The target was the bromodomain of human BAZ1A (ACF1, UniProt Q9NRL2), a subunit of ISWI chromatin-remodelling complexes.

Target sequence: GGVHELSAFEQLVVELVRHDDSWPFLKLVSKIQVPDYYDIIKKPIALNIIREKVNKCEYKLASEFIDDIELMFSNCFEYNPRNTSEAKAGTRLQAFFHIQAQKL

The binder was an antibody Fv that began as: VH: QVQLQESGPGLVKPSQTLSLTCTVSGGSIDSGYSWHWIRQHPGKGLEWIGSIYYSGRTDYNPSLKSLVTISADTSKNQFSLKLSSVTAADTAVYYCARGPYTSDWHYYMDVWGQGTTVTVSS VL: DIQMTQSPSSVSASVGDRVTITCKASQSISSYVAWYQQKPGKAPEPLIYDASYLQSGVPSRFSGSGSGTDFTLTISSLQPEDFATYYCQQANSFPLTFGQGTKLEIK

This is the structural model for those sequences.
């Protein structure tokens, strides 16, 4: 908790957004474009939502922040077949996240 | 910080069902992680038993196939192991563990429970 | 199933020594290897994932390398708390499998 921890969460989210492989995760998946997504994924989340939660100080523990980011990747892997561009981007961004999360 | 704690009977008779529970604290079992059971036989290495994912899907070691069931109870923040028809060969220390969920099933355990000793003996 | 063979089975070493433990897979597993440390009476502790990345909180004297079938765990300057049993684990395919362990003992 505290101001320094919230700043660290913001910095990490910014690094994720800037990463080349962030494109599947920036915003929630459109139900119009992907009609079955919300039949399969019951706890949707995206980087814009996580960033908003950081800005509103909704994360009380680092573990809560980490868990939302891991959920984001898990949703990607659950919905998308392993050979898709989305799953491959997710794999690379998750690996980057695990390195950055050591700073928390 | 996430912590895992195994619980269950330490002594089980042959042919009975071994039933163990892993209680998760400091985090949620329905978060986007993978949850595993691993055992360690006396004087031997580690053996992966199976996994349950946040979605409810499971994978089991083929060597234990029809004998093992792993399930989750999100209301209690627990996941469980049932191993039927046990023999002395099932005597081991049983661990629950967690790891990140990945697209290629490349599971690395980043948190382990303390382990619980199960002896199968008449 | 992919067999993971560790060597040596045990090694006797002094504080300050450089120690290398190897793990050989029965078929190519790319970089999908993890390493764990286990002290007597305790659960395994994560050290390394994906062959070479340190888990959070692991001291920098630990390092991992390798790809394909041959993998190593190196402790650059052995400390008293490093005397333990070390296991490799392949994460290439199910079933997940572990090496038999390498016991690191004080000389």
């Amino acid at each position: 908790g505290g101001v320094h921890e919230l700043s660290a969460f913001e910095q990490l989210v910014v690094e994720l957004v800037r990463h080349d492989d962030s494109w599947p995760f920036l915003k929630l998946v459109s139900k119009i474009q992907v009609p079955d997504y919300y039949d399969i994924i019951k706890k949707p989340i995206a980087l814009n939502i996580i960033r908003e939660k950081v800005n509103k100080c909704e994360y009380k523990l680092a573990s809560e922040f980490i868990d939302d980011i891991e959920l984001m990747f898990s949703n990607c892997f659950e919905y998308n077949p392993r050979n898709t561009s989305e799953a491959k981007a997710g794999t690379r961004l998750q690996a980057f996240f695990h390195i950055q999360a050591q700073k928390l | 910080q996430v912590q895992l704690q195994e619980s269950g009977p330490g002594l089980v008779k042959p042919s009975q069902t071994l039933s163990l529970t892993c209680t998760v604290s400091g985090g949620s079992i329905d978060s986007g992680y993978s949850w595993h059971w691993i055992r360690q036989h006396p004087g031997k290495g580690l053996e992966w038993i199976g996994s349950i994912y946040y979605s409810g899907r499971t994978d089991y070691n083929p060597s234990l196939k029809s004998l093992v069931t792993i399930s989750a109870d999100t209301s209690k923040n627990q996941f469980s192991l049932k191993l039927s028809s046990v023999t002395a060969a099932d005597t081991a220390v049983y661990y629950c563990a967690r790891g990140p969920y990945t697209s290629d099933w490349h599971y690395y355990m980043d948190v382990w429970g303390q382990g619980t000793t199960v002896t199968v003996s008449s | 199933d992919i067999q993971m063979t560790q060597s040596p089975s045990s090694v006797s070493a002094s504080v300050g020594d450089r120690v290398t433990i190897t793990c050989k897979a029965s078929q190519s597993i790319s970089s999908y290897v993890a390493w764990y440390q286990q002290k007597p009476g305790k659960a395994p502790e994560p050290l390394i994932y994906d062959a070479s990345y340190l888990q959070s909180g692991v001291p920098s004297r630990f390092s991992g390398s390798g790809s394909g079938t041959d993998f190593t765990l190196t402790i650059s300057s052995l400390q008293p708390e490093d005397f333990a049993t070390y296991y490799c684990q392949q994460a290439n395919s199910f079933p997940l499998t572990f090496g038999q362990g390498t016991k690191l003992e004080i000389k």

The site was mostly helical. One stretch of the target supplied I66, D67, E70, L71, S74, N75, F77 and E78, another supplied A87, T91, Q94, H98, I99 and Q102, and loops added K43 and R82. Binder residues are marked VH or VL, and numbering runs sequentially along each chain rather than following an antibody scheme. All structures were computational predictions, and all outcomes came from evaluating their interfaces, not from measurement.

The starting Fv, which could not be placed on the target with confidence, was the first baseline, meaning the best design so far.

## Step 1: VH 103

VH S103→T, in CDR-H3, ranked just as poorly as the baseline. Threonine kept the hydroxyl and added a methyl group, but neither version had a reliable pose from which to read contacts. Serine stayed.

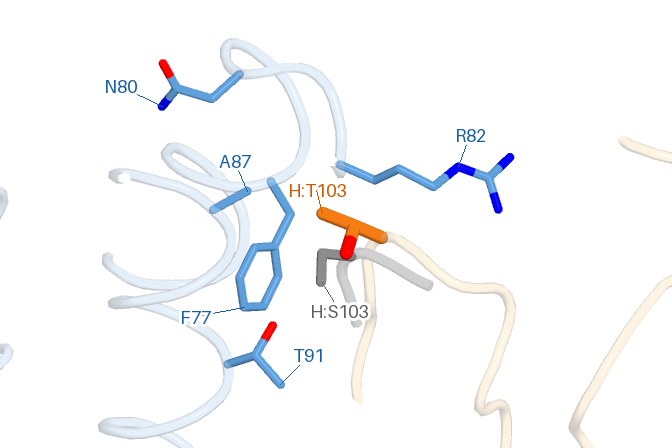
VH S103→T, with the old side chain in gray, the new one in orange, and target F77, N80, R82, A87 and T91 in blue. Dashes in these pictures mark polar contacts in a single prediction; the text counts only contacts that most of the models share.

## Step 2: VL 50

VL D50→S, in CDR-L2, was predicted to boost binding greatly. The Fv now took up a credible pose, although VL S50 made no lasting contact with the target. Removing a negative charge may have helped near an acidic surface, but the contacts did not establish a cause. This design became the baseline.

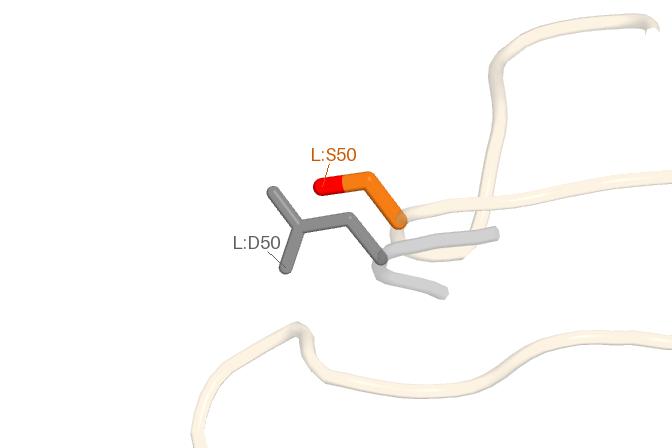
VL D50→S, with no target residue near enough to be drawn.

## Step 3: VL 50, 55 and 96

With VL S50→D, Q55→Y and L96→W, the modelled interface deteriorated sharply. In the baseline, VL Q55 in CDR-L2 had only grazed target Q102, while VL S50 and the CDR-L3 residue VL L96 had no steady partner. The variant had no dependable pose, and the loss could not be assigned to any one substitution. None was kept.

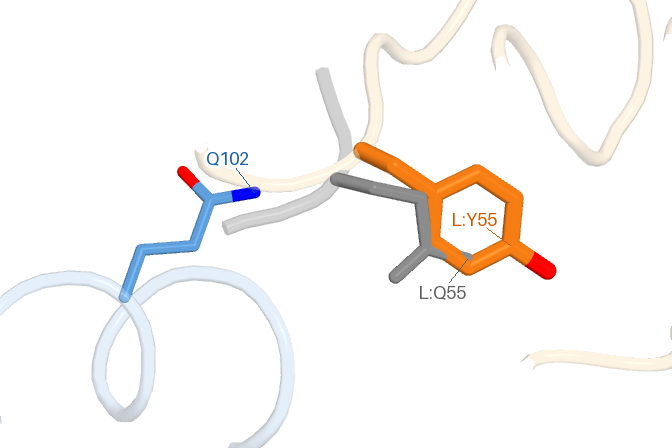
VL Q55→Y beside target Q102.

## Step 4: VH 103 with VL 50 and 55

Combining VH S103→G with VL S50→D and Q55→Y left the ranking essentially unchanged. VH S103 had rested against target F77 and hydrogen-bonded to T91, whereas glycine, lacking a side chain, only brushed target F77, R82, T91 and Q94. Neither new VL residue held a contact, and VL Y49 lost its packing against target H98.

The thinner contacts did not explain the level result, but the pose showed that VL D50 could be tolerated. The baseline stood.

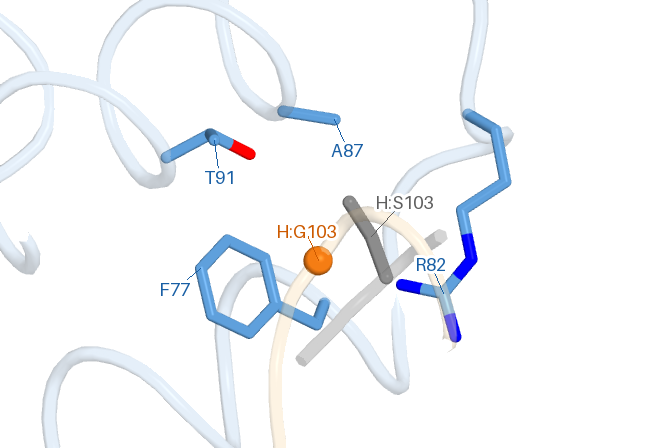
VH S103→G among target F77, R82, A87 and T91.

## Step 5: VH 54, 55 and 100

VH Y54→H, S55→H and P100→L were together computed to be highly unfavorable. In CDR-H2, VH Y54 had packed against target L71 and S74, with hydrogen bonds to N75 and to the backbone of S74 and N75. VH S55 had hydrogen-bonded to target E78, and VH P100 in CDR-H3 had lain against target H98.

No reliable pose remained. Histidine is shorter than tyrosine and bulkier than serine, and leucine lacks proline's backbone constraint, so any of the three could have spoiled the fit. All were dropped.

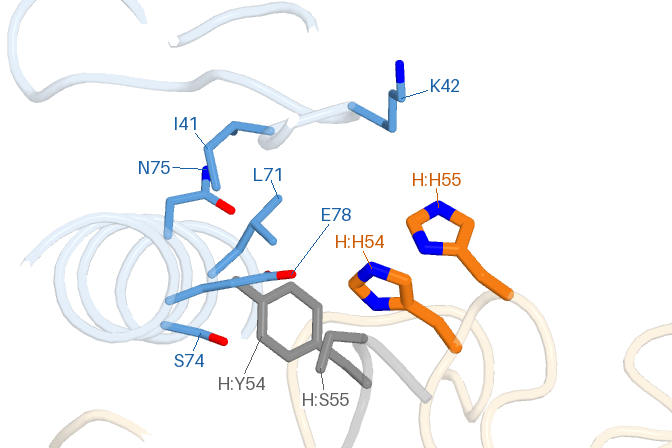
VH Y54→H and S55→H with target I41, K42, L71, S74, N75 and E78.

## Step 6: VL 31, 50 and 55

The variant carrying VL S31→Y, S50→D and Q55→Y ranked far lower and could not be confidently placed. VL S31 in CDR-L1 and VL S50 had held no target contact, and VL Q55 had only skimmed target Q102, so direct interactions explained little. The step 2 design remained the baseline.

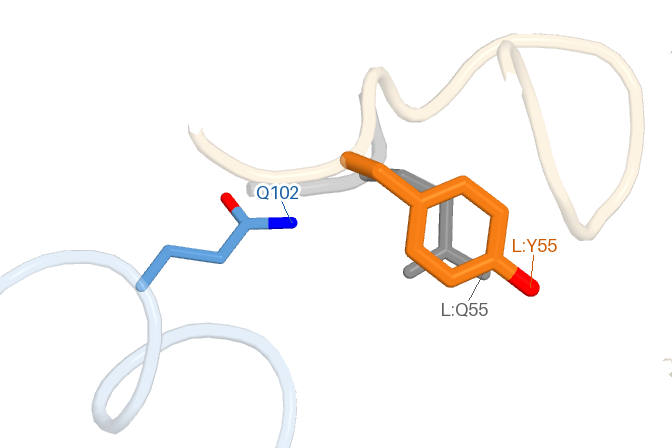
VL Q55→Y, shown with target Q102.

## Step 7: VH 105 with VL 50 and 55

VH W105→F, made with VL S50→D and Q55→Y, was expected to enhance affinity. In CDR-H3, VH W105 had packed against target R82, which the smaller phenylalanine scarcely reached. VL D50 and Y55 had no steady target partner, but the framework residue VL Y49 gained a hydrogen bond to target Q102.

A small shift in how the Fv sat may have outweighed the reduced packing, though no substitution could be credited alone. All three entered the baseline.

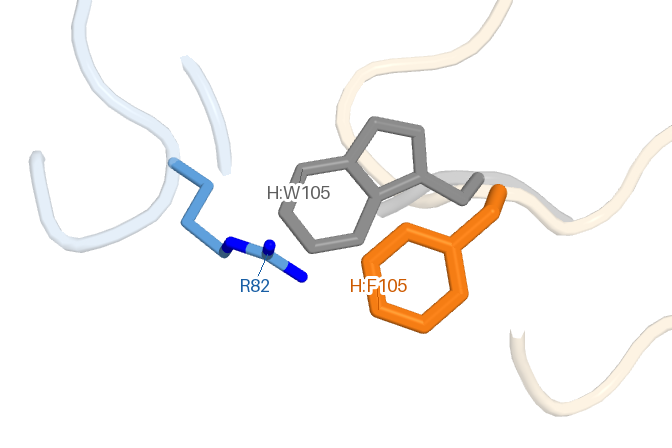
VH W105→F next to target R82.

## Step 8: VH 105 and 106 with VL 50

VH F105→W and H106→R, together with VL D50→S, were predicted to diminish binding severely. The light touch of VH F105 on target R82 gave way to an uncertain pose, and the other two positions had had no steady contact to lose.

Since VH W105 and VL S50 had coexisted in step 2, suspicion fell on the long, positive VH R106, though it was not tested alone. The baseline was retained.

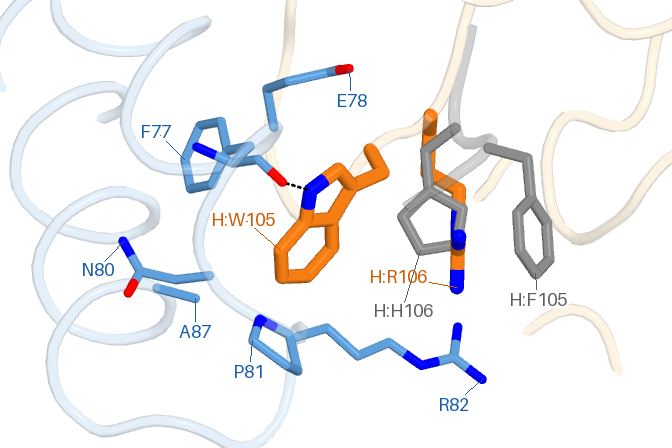
VH F105→W and H106→R, with the old binder laid onto the new pose near target F77, E78, N80, P81, R82 and A87.

## Step 9: VH 104 and 105

The modelled interface deteriorated badly after VH D104→G and F105→W. Both original CDR-H3 residues had lightly touched target R82, and the variant had no trustworthy pose. Glycine may have loosened the loop or removed a useful negative charge near that arginine. The pair was discarded.

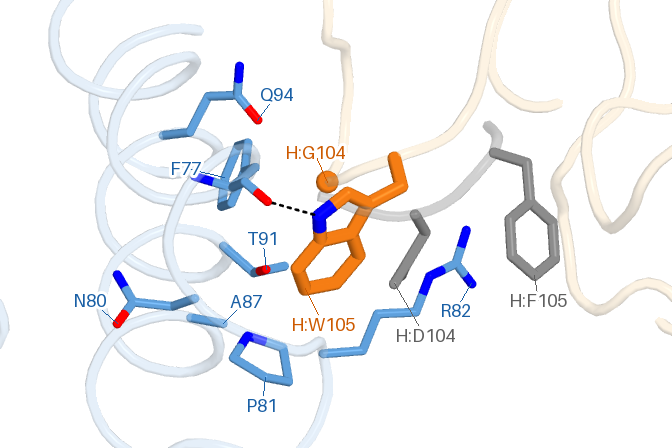
VH D104→G and F105→W, with the old binder overlaid on the new pose among target F77, N80, P81, R82, A87, T91 and Q94.

## Step 10: VH 105 with VL 33 and 34

VH F105→W plus VL V33→L and A34→N ranked far below the baseline. Neither CDR-L1 position had steadily contacted the target, VH F105 had only grazed target R82, and the new complex could not be modelled with confidence. These VL positions usually face the domain core or VH, so larger side chains might have disturbed the support for the loops. Nothing was carried forward.

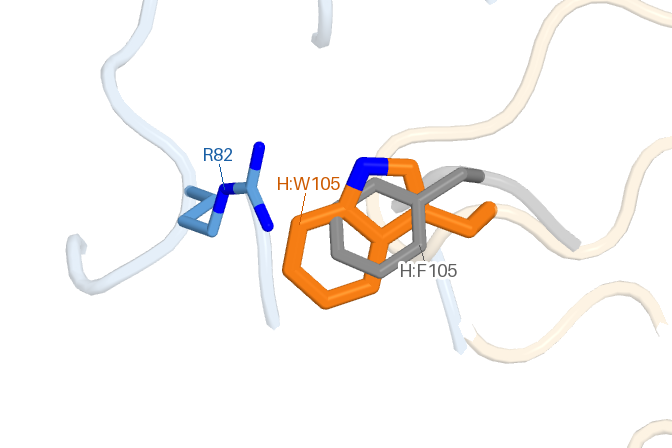
VH F105→W alongside target R82.

## Step 11: VH 105 and 108

Pairing VH F105→W with Y108→H was computed to be unfavorable. Tryptophan restored packing against target R82, but VL Y49 lost its hydrogen bond to target Q102. VH position 108, in CDR-H3, made no stable target contact as either residue. Fuller packing on the arginine was evidently not enough to improve this variant, and the step 7 design stayed.

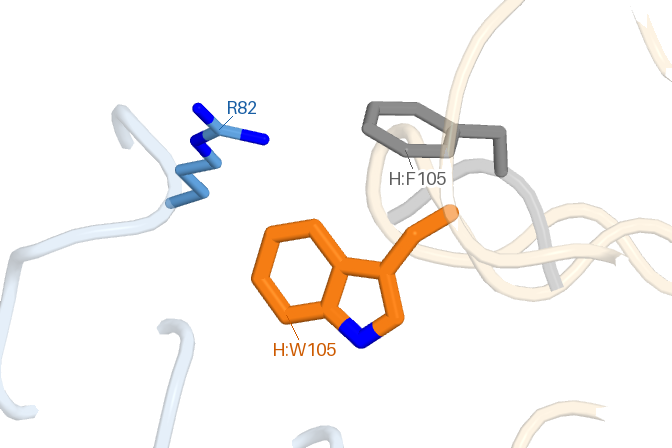
VH F105→W, with target R82 drawn.

## Step 12: VH 34 and 105

With VH S34→Y and F105→W, the modelled interface improved. VH W105 again lay against target R82. VH position 34, in CDR-H1, had no steady target contact before or after, yet contacts around it changed. VH D30 gained packing against target K43, and VH Y53 gained packing and a hydrogen bond with target S74. In exchange, the VH G32 backbone lost its hydrogen bond to target S74, and VH Y54 gave up both target L71 and its bond to the S74 backbone.

The bulky tyrosine plausibly acted indirectly, by repositioning CDR-H1 and CDR-H2. Both substitutions joined the baseline.

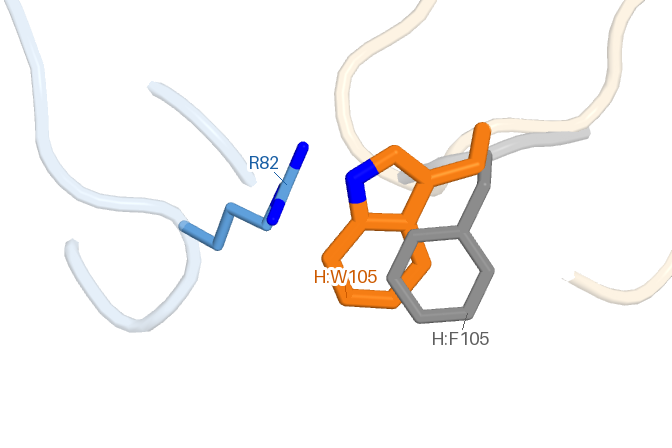
VH F105→W near target R82.

## Step 13: VH 34 and 103

VH Y34→S and S103→A were expected to reduce affinity. Alanine still packed against target F77 but had no hydroxyl to offer T91. The preceding rearrangement also largely reversed: VH G32 and Y54 recovered their earlier contacts, VH Y53 let go of target S74, and the VH D30 backbone lost its hydrogen bond to target K43. Either substitution could have contributed, and neither was kept.

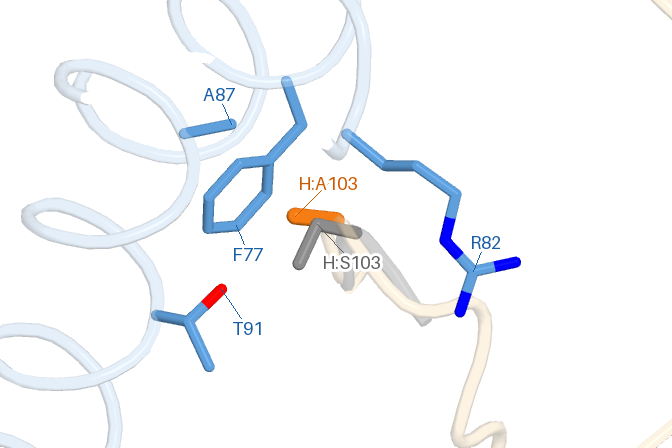
VH S103→A amid target F77, R82, A87 and T91.

## Step 14: VH 34 and 57

VH Y34→S with R57→K ranked much lower. Lysine preserved the CDR-H2 salt bridge to target E78, but VH Y53 lost its contacts with target S74 and its packing against E78, while VH G32 and Y54 again regained their earlier partners.

The repeated switch supported the idea that VH Y34 helped position VH Y53. Arginine's broad guanidinium group may also have suited the surroundings of target E78 better, but the two effects were not separated. The baseline held.

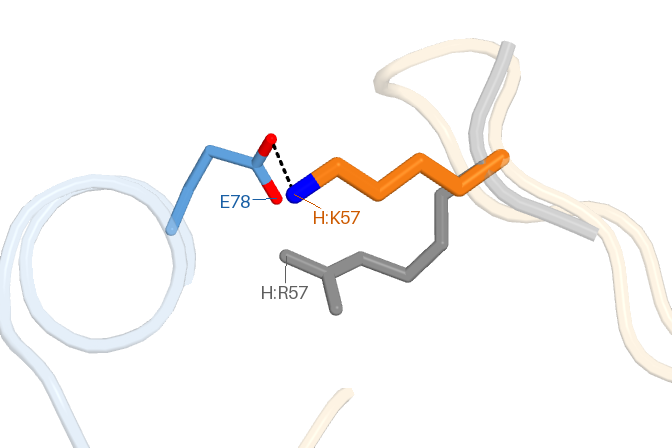
VH R57→K beside target E78.

## The resulting design

The step 12 design was the best overall and ranked far above the start, with a moderately confident predicted interface. After the reversions, it differed from the starting Fv only by VH S34→Y and VL Q55→Y.

Final sequences: VH: QVQLQESGPGLVKPSQTLSLTCTVSGGSIDSGYYWHWIRQHPGKGLEWIGSIYYSGRTDYNPSLKSLVTISADTSKNQFSLKLSSVTAADTAVYYCARGPYTSDWHYYMDVWGQGTTVTVSS VL: DIQMTQSPSSVSASVGDRVTITCKASQSISSYVAWYQQKPGKAPEPLIYDASYLYSGVPSRFSGSGSGTDFTLTISSLQPEDFATYYCQQANSFPLTFGQGTKLEIK

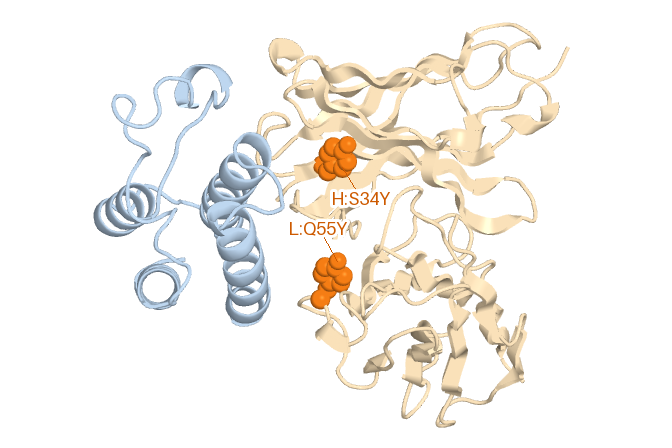
The whole final complex, with the target in pale blue, the binder in pale orange, and side chains that differ from the start as orange spheres.

## What the predictions favored

The predictions favored aromatic side chains and hydrogen-bond donors along the target's acidic helix. VH Y33 bonded to target D67 and packed against E70, while VH Y53 bonded to target S74. Target E78 accepted hydrogen bonds from VH S55 and Y101 and formed a salt bridge with VH R57. At the edge, the acidic VH D30 paired with target K43.

In CDR-H3, the preferred design placed the compact VH P100 against target E70 and H98, and the ring of VH Y101 against target S74 and F77, with its backbone bonded to Q94. The small VH S103 met target F77 and T91, although glycine was tolerated in one combination. VH 105 offered an aromatic ring to target R82, with tryptophan and phenylalanine each appearing in improved designs. VL Y53 covered target I99, while VL Y49 and the VL L54 backbone bonded to target Q102.

The models also favored combinations containing VH Y34 and VL Y55, although neither steadily touched the target, and the choice at VL 50 depended on context. They disfavored replacing VH Y54, S55 and P100 together, and combinations that reverted VH Y34, altered VH D104, H106 or Y108, or enlarged VL 31, 33, 34 or 96. Those cautions apply to the groups of substitutions tried, since none of their members was tested alone on the same baseline.